The target was a START domain-containing protein.

Target sequence: MKRIKTIGIVVMLLASLNVFSQERNWKTETAKDGKTVVKYELVKEDEGTHFYYVAQTTANISLEALDAYFSNTANHKNFLERTPVTQEIEKVSENAWLAYYYFDAPWPMANSDIVIKINRTKQEDKLVFTAIAAANDYKKEDVKRMTDYKVVYEFEKVDNTSTKITYNADYVPVGSVPNFLAKTWFPEGPAKIVNNIGSRK

Starting binder sequence: QDFFRFKNKDDLLDYLIILIALARQAMAEGDDERAIEIMEEILDQINSILDSSNAREFDEDELDEFRELREEIREKLRRLRRRRRRR

Co-folded model of the target and the binder:
């Protein structure tokens, strides 16, 4: 009984995050490819600059191909920028695992790492991976561990050969990131992520 | 590049973006002397913002960003200057 109610609460919280993202004061730009749309807002907070962004594109790839591609954590470094290490730590359950990322930030930003819990949810025509920072002592490097990180990957079937890819990010980078530098990454930075997923870079 | 006379805040920020990109390139090429030179120019620009009436053109959050950037650059310069002396 209580587990069923708890699962229902978690689903409602995930839905409310989507509504919250819609209510942001977004700046919307289309990337150079003319098709990839990026929305973003950078918010100064006590702990640093909070990055909120959504990138969306449509790619000629099936849900099945994306499922296989994304489920191999070693592939993540191929679409994430400046992330030379992406590796699976351990399975938590059939549809959940822990992963480790190392971020090689462009100077003068700080290098960092993270442990994330990835949850896979498959629906009829939709595949969702949620990556959330998880407390863990795995492989501490001589860099600061990121603790505020949530990314939702949504893959929605458009037809038998094409998929809409949505990358929804919510995190605070390690260190101070001046806004004038952070802004130079948009819209092409997030656009590259979704297009690299779509081409299984 | 010599001193730039900036017409507005955006031109100064564009110059800083260019200098940071050049410093990244010099470091990637292993050109410590050029990287040091560019970082010293970046510090001169940040100090001219923080230590002058130009500070009035920026809000307190922006000034804090410059102070933090200044400290990051100072730390990197210390490391590069040590490496240069050991060579």
């Amino acid at each position: 009984m209580k587990r069923i109610k708890t699962i229902g609460i978690v689903v409602m919280l995930l839905a409310s995050l989507n509504v919250f993202s819609q209510e942001r004061n977004w700046k919307t730009e289309t990337a150079k490819d003319g098709k990839t749309v990026v929305k973003y807002e950078l918010v100064k907070e006590d702990e640093g600059t909070h990055f909120y962004y959504v990138a969306q594109t449509t790619a000629n790839i099936s849900l099945e191909a994306l499922d296989a591609y994304f489920s191999n954590t070693a592939n993540h470094k191929n679409f994430l920028e400046r992330t030379p290490v992406t590796q699976e730590i351990e399975k938590v359950s059939e549809n959940a695992w822990l992963a480790y990322y190392y971020f090689d930030a462009p100077w003068p930003m700080a290098n960092s790492d993270i442990v994330i819990k990835i949850n896979r949810t498959k629906q009829e025509d939709k595949l969702v991976f949620t990556a959330i920072a998880a407390a863990n002592d795995y492989k501490k490097e001589d860099v600061k561990r990121m603790t505020d990180y949530k990314v939702v990957y949504e893959f929605e079937k458009v037809d038998n050969t094409s998929t809409k890819i949505t990358y929804n990010a919510d995190y605070v980078p390690v260190g101070s990131v001046p806004n004038f530098l952070a802004k130079t990454w948009f819209p092409e930075g997030p656009a590259k992520i979704v297009n690299n997923i779509g081409s299984r870079k | 590049q010599d001193f730039f006379r900036f017409k507005n805040k955006d031109d100064l920020l564009d110059y800083l973006i260019i200098l940071i990109a050049l410093a990244r390139q010099a470091m990637a090429e292993g050109d410590d002397e050029r990287a040091i030179e560019i970082m010293e120019e970046i510090l001169d620009q940040i100090n001219s913002i923080l230590d002058s009436s130009n500070a009035r053109e920026f809000d307190e959050d922006e000034l804090d960003e410059f102070r933090e950037l200044r400290e990051e650059i100072r730390e990197k310069l210390r490391r590069l200057r040590r490496r240069r002396r050991r060579r």

All structures and binding outcomes described here were computed predictions, not measurements.

The first variant changed binder helix 4: E to R at position 65, E to S at 68 and L to R at 69. Its complex was predicted to be far less tight than that of the starting design, which remained the running best. Binder E65 had formed a salt bridge with target K44, E68 had hydrogen-bonded to target S176, and L69 had rested on target P108 and F180. No reliable pose emerged. Positive charge near K44 may have hurt, but no edit could be singled out.

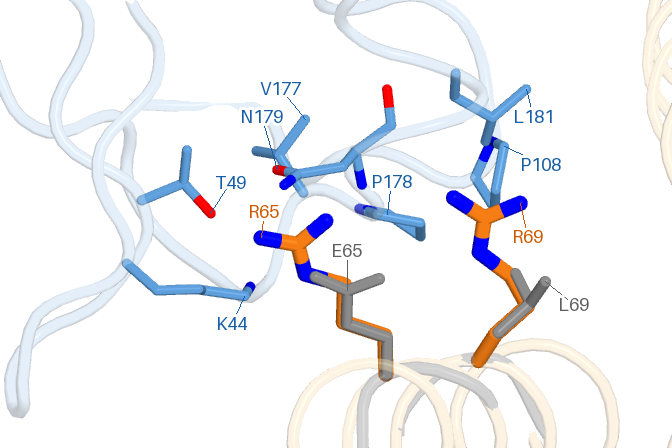
E to R at 65 and L to R at 69, overlaid on the earlier pose near target K44, P108 and P178, with old side chains gray, new ones orange and target residues blue. Each close-up shows one of several predicted models, with close polar atoms joined by dashes; the discussion ignores those that don't recur across predictions.

R to V at position 24, M to V at 27 and D to W at 61 together strongly disfavored predicted binding. Binder R24 had lain against target P106 and W107 and hydrogen-bonded to the W107 backbone. Binder M27 had also touched that tryptophan, while D61 only grazed target K44. The variant could not be placed with confidence.

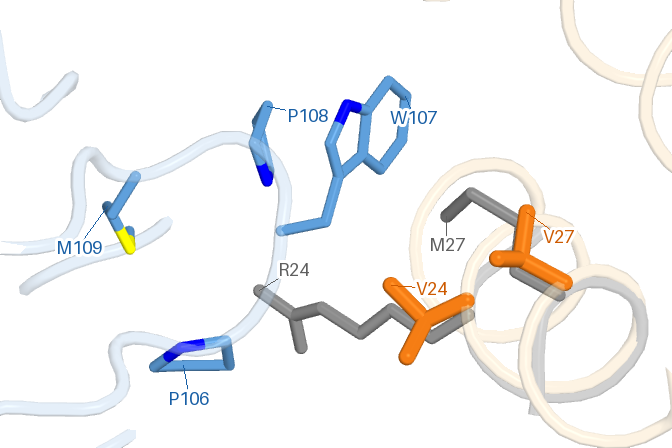
R to V at 24 and M to V at 27, overlaid on the earlier pose near target P106 and W107.

E to D at position 65 seemed to enhance predicted affinity greatly, and this variant became the running best. Like glutamate, aspartate made a salt bridge with target K44, touched P178 and hydrogen-bonded to the N179 backbone. Binder D61 now also packed against K44. Being one carbon shorter, aspartate may have held the same partners more closely and with less flexibility.

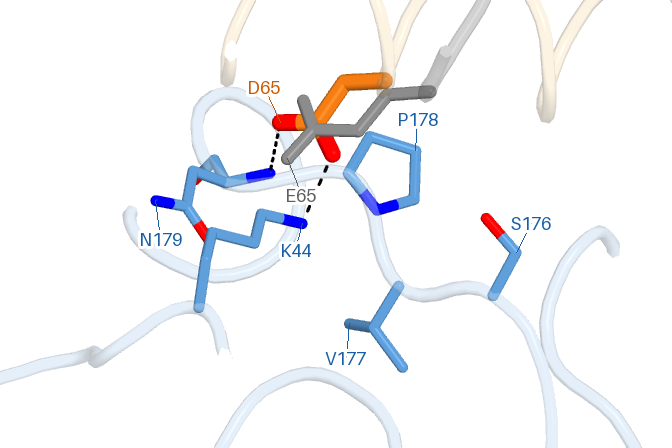
E to D at 65, beside target K44, P178 and N179.

For this binder, R to K at position 24 severely hindered modelled binding and was dropped. Arginine's contacts with target P106 and W107 gave way to an uncertain pose. Since lysine kept the charge, the site probably depended on arginine's flat guanidinium group, which can both stack and donate hydrogen bonds.

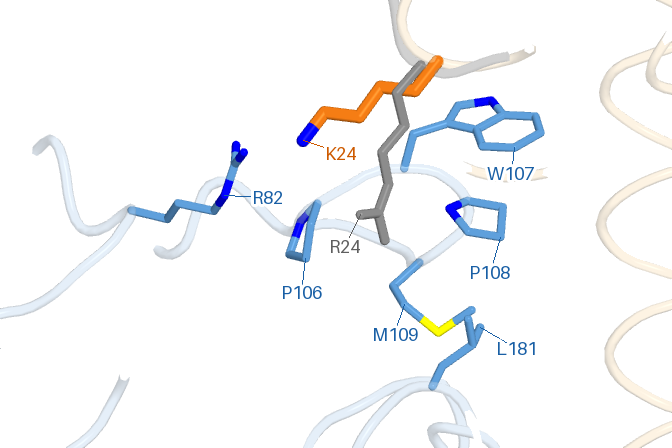
R to K at 24, near target P106, W107 and P108.

M to L at position 27 was expected to leave the complex about as stable, so the running best stood. Both hydrophobic side chains lay against target W107, and an added contact between binder A23 and that residue brought no evident gain.

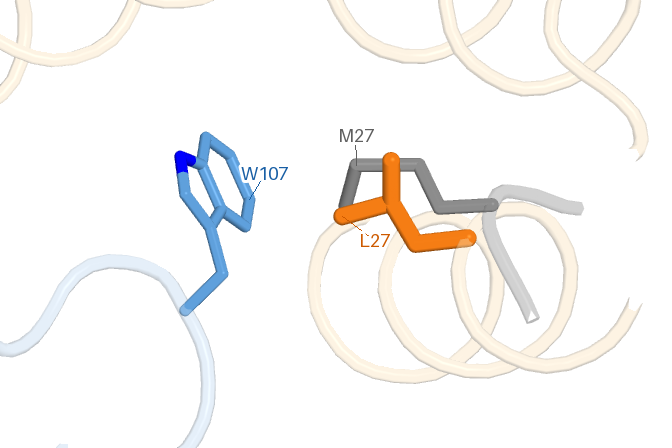
M to L at 27, beside target W107.

With I to T at position 73, predicted affinity improved over the running best, and the edit was carried forward. Threonine touched target W107 as isoleucine had. Elsewhere, binder E68 gained a salt bridge with target K44, and binder I20 lost contact with target F180. A small repositioning may have helped, as the local contact did not explain the gain.

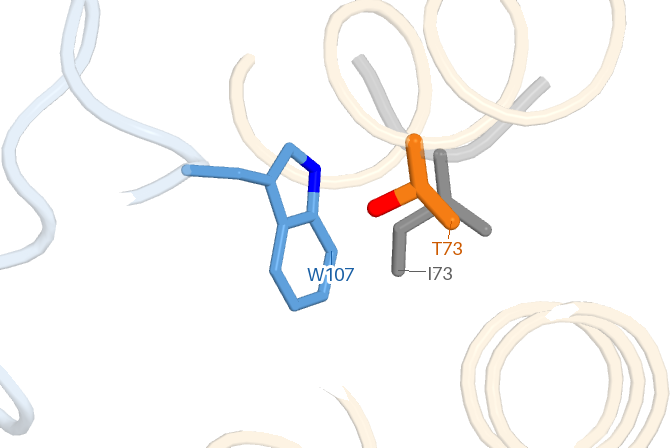
I to T at 73, beside target W107.

The variant with I to F at position 42, L to A at 69 and E to I at 72 was predicted to bind less tightly than the running best. Binder F42 met target W107 more fully, and I72 traded target S176 for P108, M109 and A110, but A69 gave up leucine's contact with P108. The binder also lost R24's packing against target W107, D65's hydrogen bond to target N179 and E68's salt bridge with target K44. The new contacts apparently did not repay these losses.

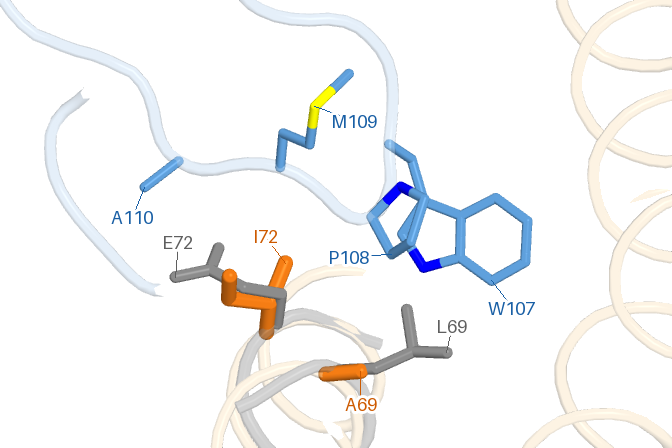
E to I at 72 and L to A at 69 near target W107, P108, M109 and A110, with the old binder overlaid on the new pose.

R to V at position 24, D to Q at 61 and T to L at 73 heavily disfavored computed binding. The original residues had engaged target P106, W107 and K44, whereas the variant had no dependable pose. Losing binder R24 was a plausible cause, given the lysine result, though the other edits may have contributed.

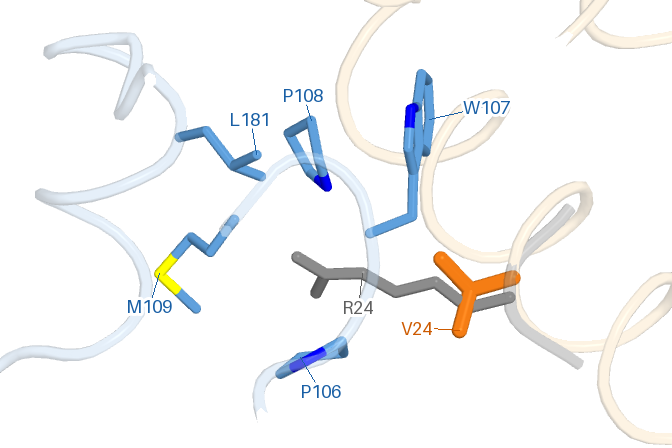
R to V at 24, near target P106, W107 and P108.

E to D at position 68 seemed to leave predicted affinity intact and was not adopted. Aspartate kept the hydrogen bond to target S176 but lost the salt bridge with K44, while binder I42 settled against target W107. That bridge therefore looked dispensable.

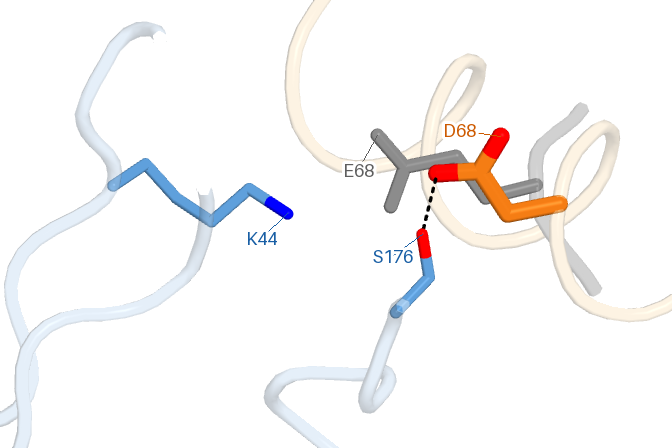
E to D at 68, near target K44 and S176.

For this binder, R to E at position 79 was essentially binding-neutral in the prediction, and arginine stayed. Neither residue touched the target consistently, which probably explained why reversing the charge mattered so little.

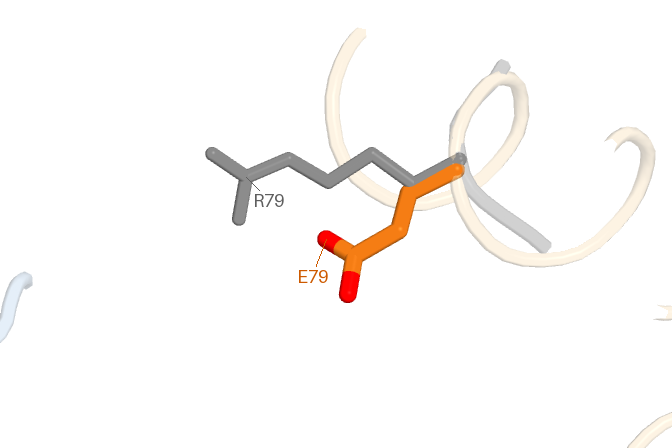
R to E at 79, with no target residue close enough to show.

D to N at position 65 was expected to weaken the complex greatly, so aspartate stayed. Asparagine still touched target P178, but the salt bridge with K44 became a hydrogen bond, and the bond to the N179 backbone disappeared. Because the two side chains are nearly the same size, the loss pointed to the carboxylate's charge and its two hydrogen-bond-accepting oxygens.

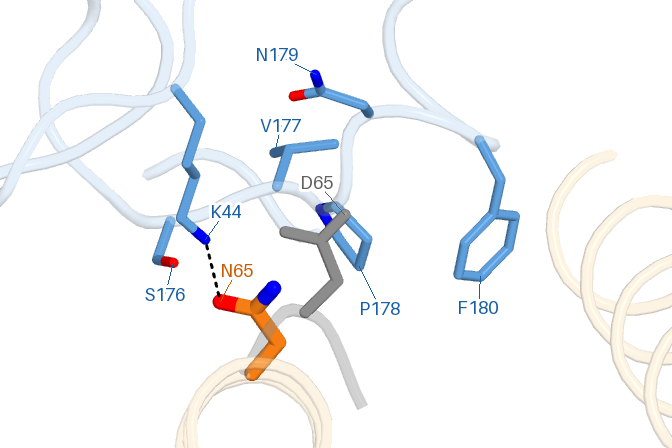
D to N at 65, beside target K44, P178 and N179.

With E to Y at position 68, predicted affinity was roughly retained, and the running best was unchanged. Tyrosine surrendered the salt bridge with target K44, but lay against S176 and P178 and hydrogen-bonded to the backbones of P108 and S176. This binder position again appeared tolerant.

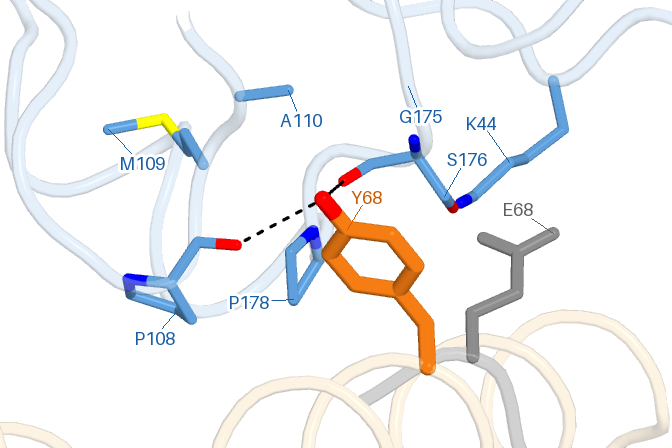
E to Y at 68, near target K44, P108, S176 and P178.

The variant with L to Y at position 16 was modelled as binding less tightly than the running best. Both residues touched target F180, but binder F66 lost its contact there, while binder D65 gained packing against target N179 and F180. The bulkier, more polar tyrosine may have disturbed the fit around the target's phenylalanine.

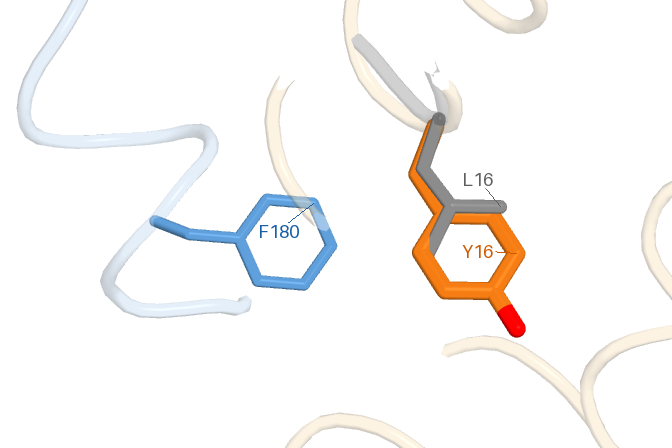
L to Y at 16, beside target F180.

L to F at position 13, I to F at 20 and D to G at 65 sharply disfavored predicted binding. The phenylalanines preserved their predecessors' contacts, and F20 added target P108. Glycine, lacking a side chain, lost the links to target K44 and N179 and scarcely reached P178. Binder R24 also slipped off target P106. The missing aspartate was the likeliest cause, although this variant did not isolate it.

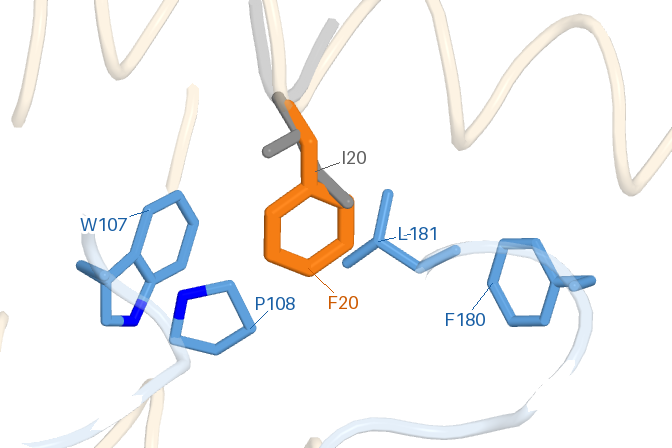
I to F at 20, among target W107, P108, F180 and L181.

I to V at position 17, A to F at 21 and I to L at 42 seemed to enhance predicted affinity, and all three entered the running best. Binder V17 kept the contacts with target F180 and T184. Binder F21 reached target L181, where alanine had made no lasting contact, and L42 nestled against target W107, which isoleucine had only brushed. Fuller hydrophobic coverage probably helped, but the credit belonged to the set.

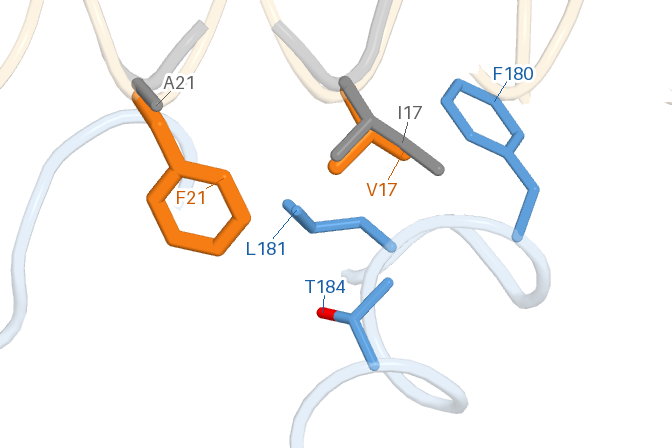
I to V at 17 and A to F at 21, near target F180, L181 and T184.

For this binder, A to I at position 23, D to W at 64 and D to T at 65 greatly hindered modelled binding and were discarded. Position 23 still touched target W107, and 64 still had no stable partner. Threonine, like asparagine, replaced the salt bridge to target K44 with a hydrogen bond and lost the N179 bond, again implicating the carboxylate. Binder R24 also stopped packing against target W107, and binder E68 lost its salt bridge.

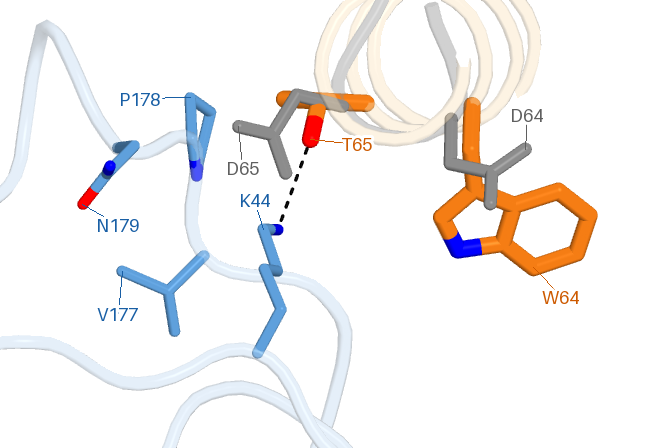
D to T at 65 and D to W at 64, near target K44, P178 and N179.

The best design overall, predicted to bind far better than the start, carried I to V at position 17, A to F at 21, I to L at 42, E to D at 65 and I to T at 73.

Final binder sequence: QDFFRFKNKDDLLDYLVILIFLARQAMAEGDDERAIEIMEELLDQINSILDSSNAREFDEDELDDFRELREETREKLRRLRRRRRRR

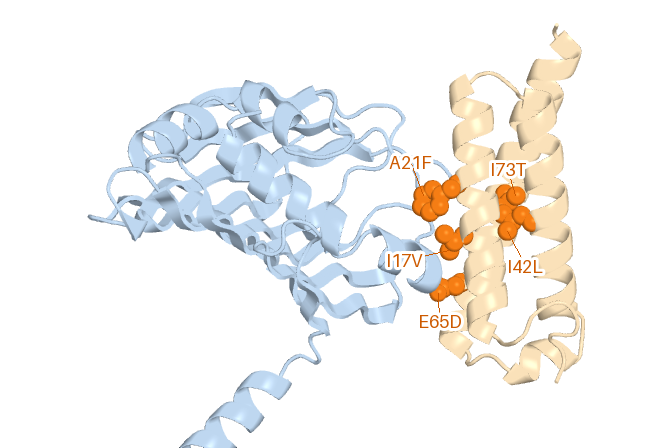
The final complex, with the target pale blue, the binder pale orange and side chains that differ from the start as orange spheres.

Against this target, the predictions favored two precise polar anchors on the binder. One was arginine at 24, lying against target P106 and W107 and bonding to the W107 backbone. The other was a carboxylate at 65, preferably aspartate, linking target K44 and the N179 backbone.

Around these, they favored largely hydrophobic packing. Target W107 was surrounded by binder I20, A23, M27, M39 and L42, along with T73 and K76. Target F180 met binder L13, L16, V17 and F66, target L181 met binder I20 and F21, and target P108 and P178 met binder L69. The binder tolerated leucine at 27, aspartate or tyrosine at 68, and either charge at 79.

The predictions argued against replacing binder R24 even with lysine, removing the negative charge at 65, or putting tyrosine at 16. Replacing binder L69 also looked risky, though it was only tried alongside other edits. Extra contacts never rescued a variant in which an anchor had loosened.